Interviewer: The target is an extradiol ring-cleavage dioxygenase LigAB LigA subunit domain-containing protein from Chloroflexota.
Target sequence: MSVYAIHKLLWLSEEDSEFRARLQSDPEEAMKGFAFTAEEVQALRNGDVHTLHQWGVSNFLMRVMPMHGLFGMTNETYRERIGKESPRLQV
Starting binder sequence: GLVLPKEQAEDISIALHILMDVLIYEPENKEKVNAVRKVVNFLKRKGIEDKIIQRYLSEMESILNAL
The structures and the effects discussed here are all computed, not measured: each effect is read from how a structure prediction model scores the interface. The first variant has two substitutions in the binder's helix 3, isoleucine 52 to serine and arginine 55 to tyrosine. How does it fare?

Designer: It is expected to be a stronger binder than the start, so both substitutions carry forward. Ile52 packs against the target's Glu15, and Arg55 forms a salt bridge with that same residue. In the variant, Ser52 hydrogen-bonds to Glu15, while Tyr55 has no steady target contact. A polar side chain probably suits a charged neighbor better than a greasy one, but the pair can't be separated.

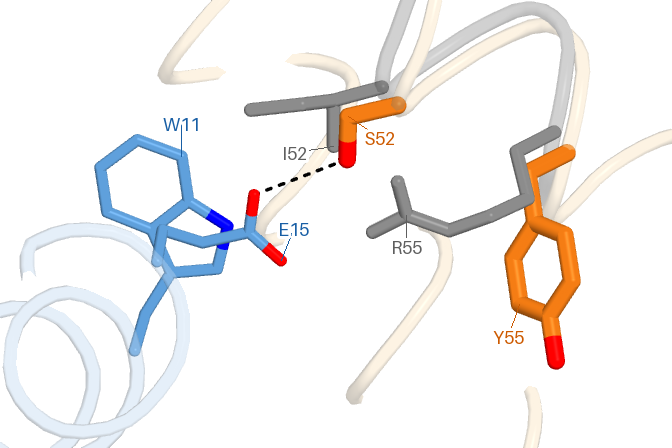
Binder substitutions I52S and R55Y near target residues Trp11 and Glu15, with old side chains gray, new ones orange and the target blue. Each close-up shows one of several predicted models, with close polar atoms joined by dashes; the description keeps to bonds found in a majority of the models.

Interviewer: Next, in helix 1: glutamate 10 to alanine with isoleucine 14 to phenylalanine.

Designer: The modelled interaction gets much weaker, and the current lead stays. In the lead, Glu10 forms a salt bridge with the target's Lys8 and packs on its Trp11, while Ile14 packs on Tyr4, Lys8 and Trp11. With both changed, the model can't place the binder with confidence. Alanine has no charge to offer Lys8, which may contribute, though the larger Phe14 could matter as much.

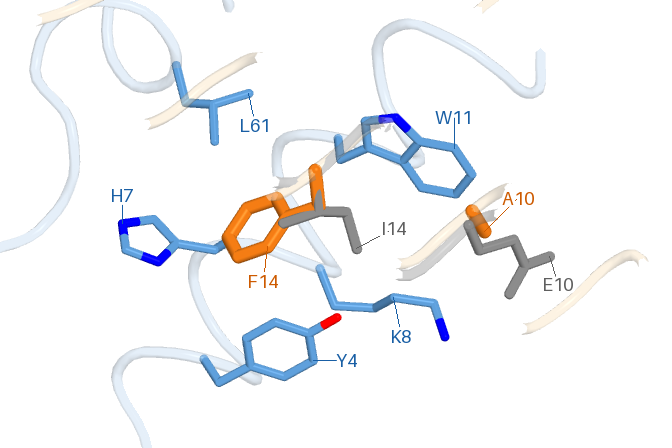
Binder substitutions E10A and I14F, laid onto the earlier design's pose, near target residues Tyr4, His7, Lys8, Trp11 and Leu61.

Interviewer: What about tyrosine 25 to glutamine, near the end of helix 1, with glutamate 28 to tryptophan in the loop after it?

Designer: That is computed to be highly unfavorable, so neither is kept. Tyr25 packs on the target's Asn59, Arg88, Leu89 and Val91, and its backbone hydrogen-bonds to Arg88. Glu28 adds a salt bridge to Arg88. The variant has no reliable predicted placement. Losing an aromatic ring and a negative charge together is a plausible cause, but their shares are unknown.

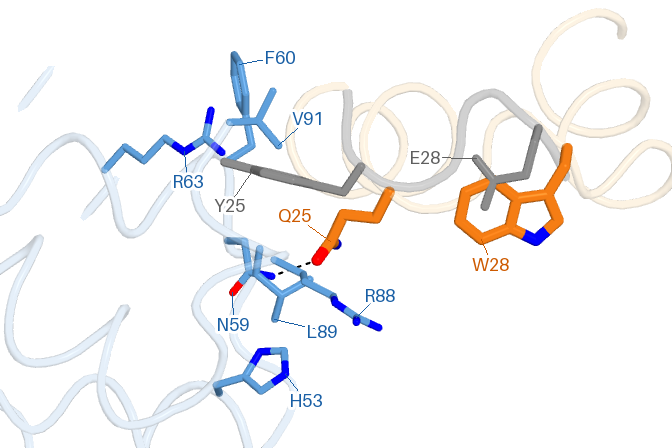
Binder substitutions Y25Q and E28W near target residues Asn59, Phe60, Arg88, Leu89 and Val91.

Interviewer: Now threonine at glutamate 10, combined with tyrosine 25 to tryptophan.

Designer: Predicted affinity is far lower, and the current lead is unchanged. Again the binder's placement becomes uncertain, so there are no new contacts to read. Thr10 can't replace the salt bridge to the target's Lys8. Trp25 keeps an aromatic ring but not tyrosine's size or hydroxyl, and this pair doesn't show which change hurts.

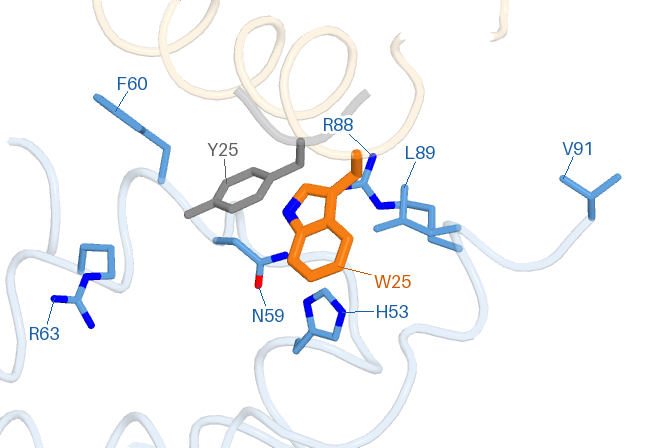
Binder substitution Y25W near target residues Asn59, Phe60, Arg88, Leu89 and Val91.

Interviewer: Back to helix 3, with a single substitution: tyrosine 56 to arginine.

Designer: This one is predicted to be strongly beneficial, and Arg56 joins the current lead. Tyr56 packs on the target's Phe60, and so does Arg56. The contact list is the same before and after, so it doesn't explain the size of the gain.

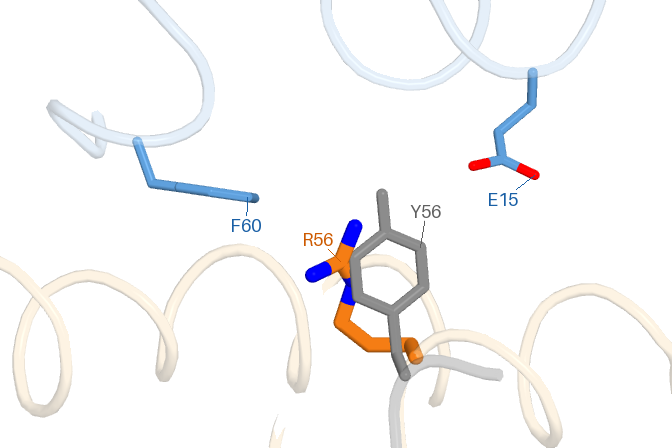
Binder substitution Y56R near target residues Glu15 and Phe60.

Interviewer: And glutamate 10 to lysine, on its own?

Designer: It is expected to be a much weaker binder, so Glu10 stays. Here nothing else changes, so the loss belongs to this position. Glu10 pairs with the target's Lys8 and packs on Trp11; Lys10 leaves the model without a confident placement. The likely reason is charge: lysine puts a positive group where the target already has one.

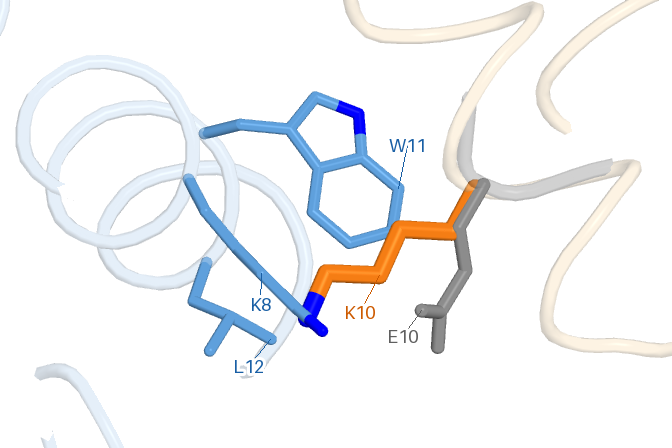
Binder substitution E10K, laid onto the earlier design's pose, near target residues Lys8, Trp11 and Leu12.

Interviewer: Methionine 20 to isoleucine, in the middle of helix 1, trades one greasy side chain for another.

Designer: Even so, it is computed to be highly unfavorable, and Met20 is retained. Both side chains pack on the target's Phe60. The variant even gains contacts: the backbone of the binder's His17 hydrogen-bonds to Ser58, and Ile24 packs on Phe60. Nothing in those contacts accounts for the drop.

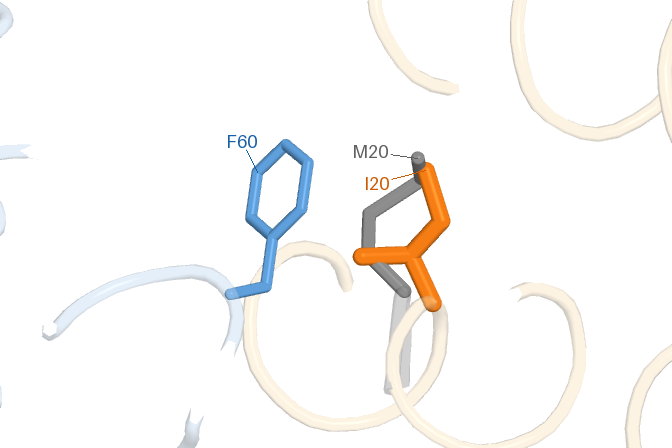
Binder substitution M20I near target residue Phe60.

Interviewer: Then histidine 17 to tyrosine, with valine 22 to proline, both in helix 1.

Designer: The modelled interaction gets stronger, and both substitutions enter the current lead. His17 packs on the target's Trp11, Phe60 and Leu61. Tyr17 keeps those contacts, adds packing on Glu14 and Glu15, and hydrogen-bonds to Glu15. Tyr25 also gains packing on Phe60 and Val91. Position 22 has no steady target contact either way. Tyrosine's larger ring and hydroxyl plausibly help, but Pro22 arrives with it, so the credit isn't settled.

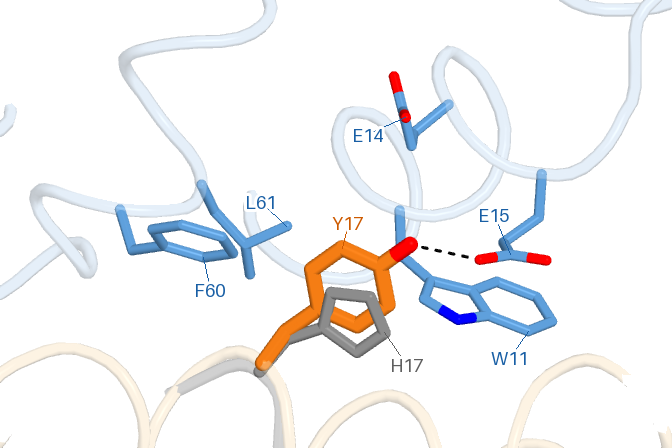
Binder substitution H17Y near target residues Trp11, Glu14, Glu15, Phe60 and Leu61.

Interviewer: Suppose tyrosine 17 goes back to histidine while arginine 56 becomes leucine.

Designer: Predicted affinity is lower, so Tyr17 and Arg56 remain. His17 loses the contacts with the target's Glu14 and Glu15, Leu56 has no steady contact where Arg56 packs on Phe60, and Ser52 drops its hydrogen bond to Glu15. Ile18 does gain packing on Ser58. The smaller reach of histidine may be part of the cause, alongside the change at 56.

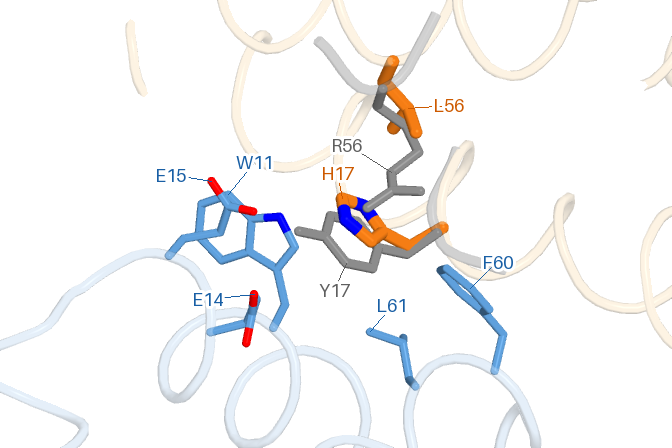
Binder substitutions Y17H and R56L near target residues Trp11, Glu14, Glu15, Phe60 and Leu61.

Interviewer: The same tyrosine 17 to histidine, this time with methionine 60 to lysine in helix 3?

Designer: That is predicted to be strongly deleterious; the current lead holds. The binder no longer has a trustworthy placement. Met60 has no steady target contact to lose, so the contacts don't explain the collapse. His17 with Leu56 keeps its placement, which casts some suspicion on Lys60 without proving it.

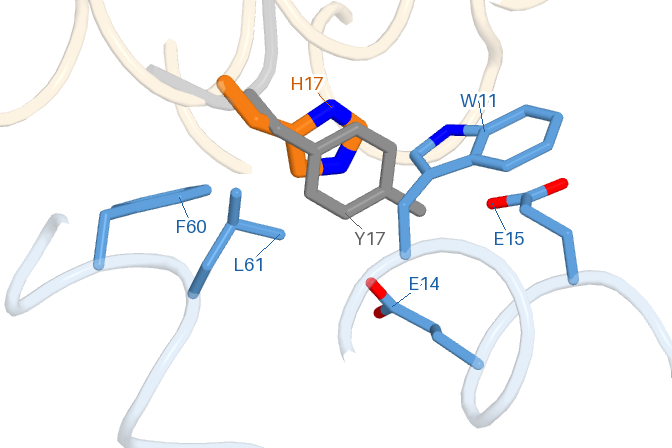
Binder substitution Y17H near target residues Trp11, Glu14, Glu15, Phe60 and Leu61.

Interviewer: Consider aspartate 11 to glutamate, at the start of helix 1.

Designer: It is predicted to be neutral, and the current lead keeps Asp11. Asp11 hydrogen-bonds to the target's Tyr4, whereas the longer Glu11 makes only marginal contact with it. The charge is the same, and that hydrogen bond probably contributes little to the prediction.

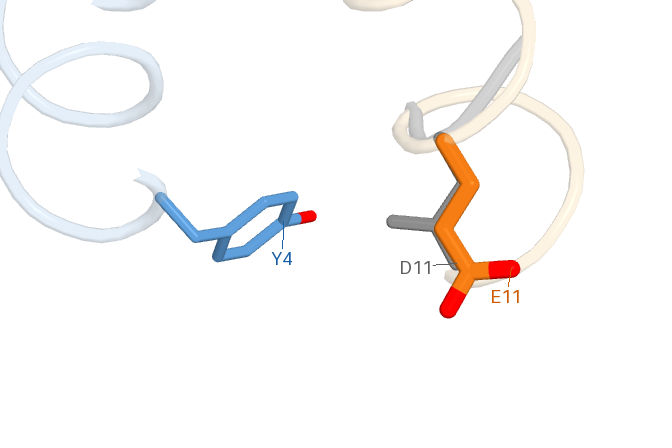
Binder substitution D11E near target residue Tyr4.

Interviewer: Isoleucine 14 to serine, together with tyrosine 17 to tryptophan.

Designer: This variant is expected to be a far weaker binder, and neither substitution is adopted. Ile14 packs on the target's Tyr4, Lys8 and Trp11, next to the broad contact made by Tyr17. The model finds no dependable placement with both altered. Small, polar Ser14 offers little greasy surface, a reasonable suspect, but Trp17 can't be cleared.

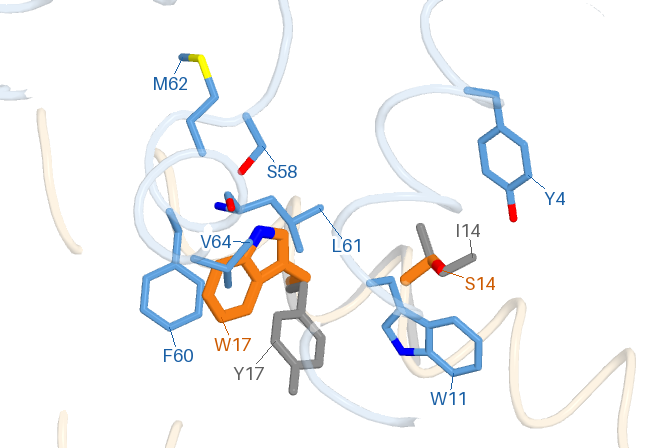
Binder substitutions I14S and Y17W, laid onto the earlier design's pose, near target residues Tyr4, Trp11, Ser58, Phe60 and Leu61.

Interviewer: Aspartate 21 to threonine, alone in helix 1?

Designer: It is computed to be unfavorable, so Asp21 stays. Asp21 hydrogen-bonds to the target's Ser58 and to the backbone of Asn59 and Phe60, and it packs on Ser58 and Asn59. Thr21 only grazes that stretch. Ile24 gains packing on Phe60, while Tyr25 loses Val91. Threonine lacks aspartate's charged, hydrogen-bonding group, which probably matters here.

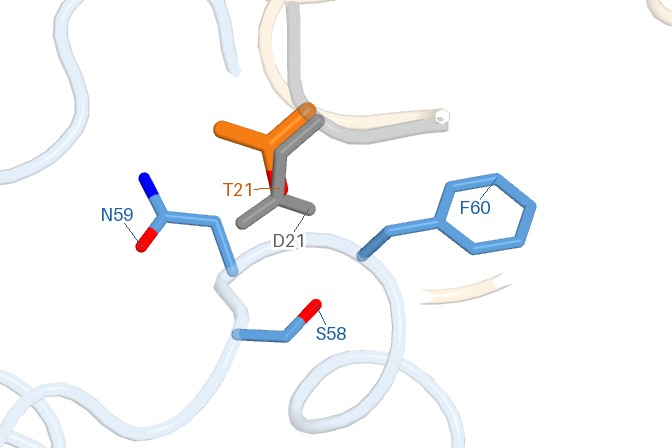
Binder substitution D21T near target residues Ser58, Asn59 and Phe60.

Interviewer: Now serine 13 to methionine with isoleucine 24 to valine.

Designer: The modelled interaction gets much weaker, and the current lead stands. Ser13 hydrogen-bonds to the target's Trp11 and packs on it; Met13 only packs. Val24 packs on Phe60, where Ile24 has slight contact. The whole binder also shifts, and Tyr17 loses Glu14 and Glu15, despite new contacts from Glu10, Ile14 and the backbone of Tyr17. Bulky methionine in place of small serine may force the shift, though Val24 is changed too.

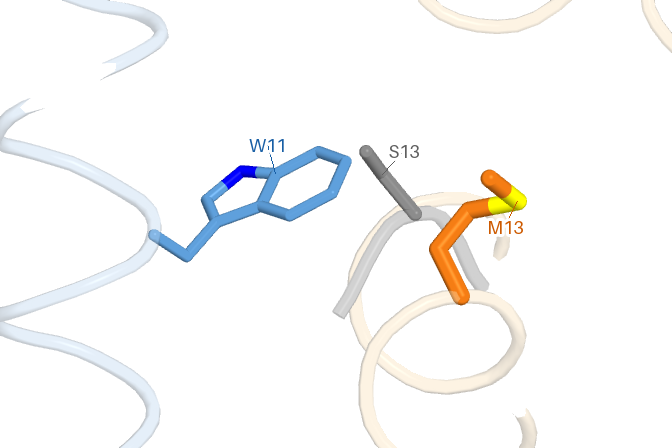
Binder substitution S13M near target residue Trp11.

Interviewer: What does tyrosine 17 to aspartate do, alongside serine 52 to histidine?

Designer: Predicted affinity falls, and both substitutions are dropped. Asp17 still packs on the target's Phe60 and Leu61 but loses Trp11, Glu14 and Glu15. His52 keeps the hydrogen bond to Glu15 and adds packing there. Elsewhere, Ser13 loses its hydrogen bond to Trp11. A negative side chain near two glutamates is a likely handicap, on top of the missing ring.

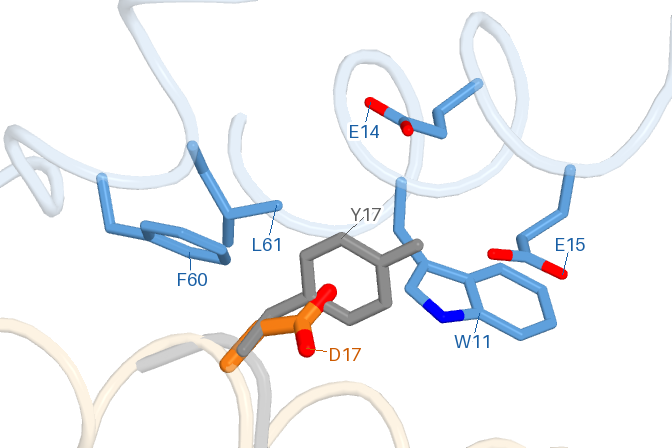
Binder substitution Y17D near target residues Trp11, Glu14, Glu15, Phe60 and Leu61.

Interviewer: And tyrosine 17 to serine with arginine 56 to lysine?

Designer: Predicted to be deleterious, so the current lead is untouched. Ser17 reaches only the target's Phe60 and Leu61, and Lys56 hardly contacts Phe60, where Arg56 packs. Serine is probably too small to cover what tyrosine covers, but the share due to Lys56 is unknown.

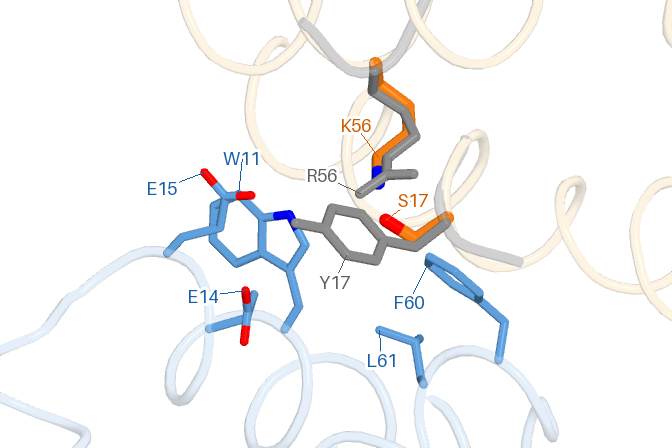
Binder substitutions Y17S and R56K near target residues Trp11, Glu14, Glu15, Phe60 and Leu61.

Interviewer: Isoleucine 18 to leucine, paired with aspartate 21 to serine.

Designer: It is expected to be a weaker binder, and Ile18 and Asp21 stay. Leu18 packs on the target's His7 just as Ile18 does. Ser21 hydrogen-bonds to Ser58 and Asn59 but loses the packing and the bond to Phe60's backbone. The uncharged serine looks like a poorer fit than aspartate, though Leu18 may contribute.

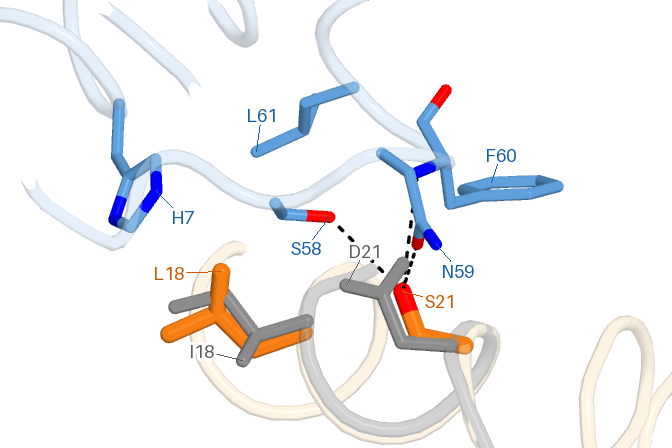
Binder substitutions I18L and D21S near target residues His7, Ser58, Asn59, Phe60 and Leu61.

Interviewer: Which design is best overall, then?

Designer: The one with Tyr17, Pro22, Ser52, Tyr55 and Arg56, whose predicted affinity is far higher than the start's.
Final binder sequence: GLVLPKEQAEDISIALYILMDPLIYEPENKEKVNAVRKVVNFLKRKGIEDKSIQYRLSEMESILNAL

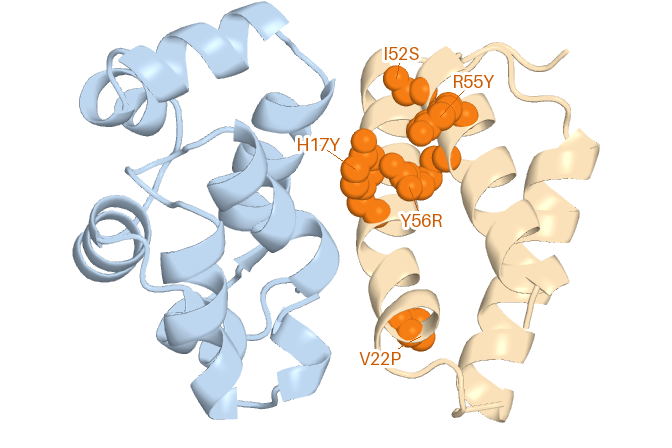
The whole final complex, target pale blue and binder pale orange, with side chains that differ from the start shown as orange spheres.

Interviewer: What does this target want from a binder?

Designer: The predictions favor a helix 1 that carries most of the interface. Position 10 wants a negative side chain facing the target's Lys8; lysine there is strongly unfavorable by itself, and alanine and threonine fail in pairs. Position 14 seems to want a medium-sized greasy residue, and 13 a small polar one, though both were tested only in combinations.

At 17, tyrosine is favored for its reach across Trp11, Glu14, Glu15, Phe60 and Leu61. Histidine, tryptophan, aspartate and serine all do worse, always with a second substitution. Methionine suits 20, for reasons the contacts don't show. Aspartate suits 21, beside Ser58 to Phe60, and position 11 tolerates glutamate.

Tyr25 and Glu28 appear to hold the region around Arg88, but neither was tested alone. In helix 3, arginine at 56 is clearly favored over tyrosine, and a polar residue at 52 can hydrogen-bond to Glu15. What to avoid is positive charge facing Lys8, negative charge near Glu14 and Glu15, and the loss of Asp21's hydrogen bonds.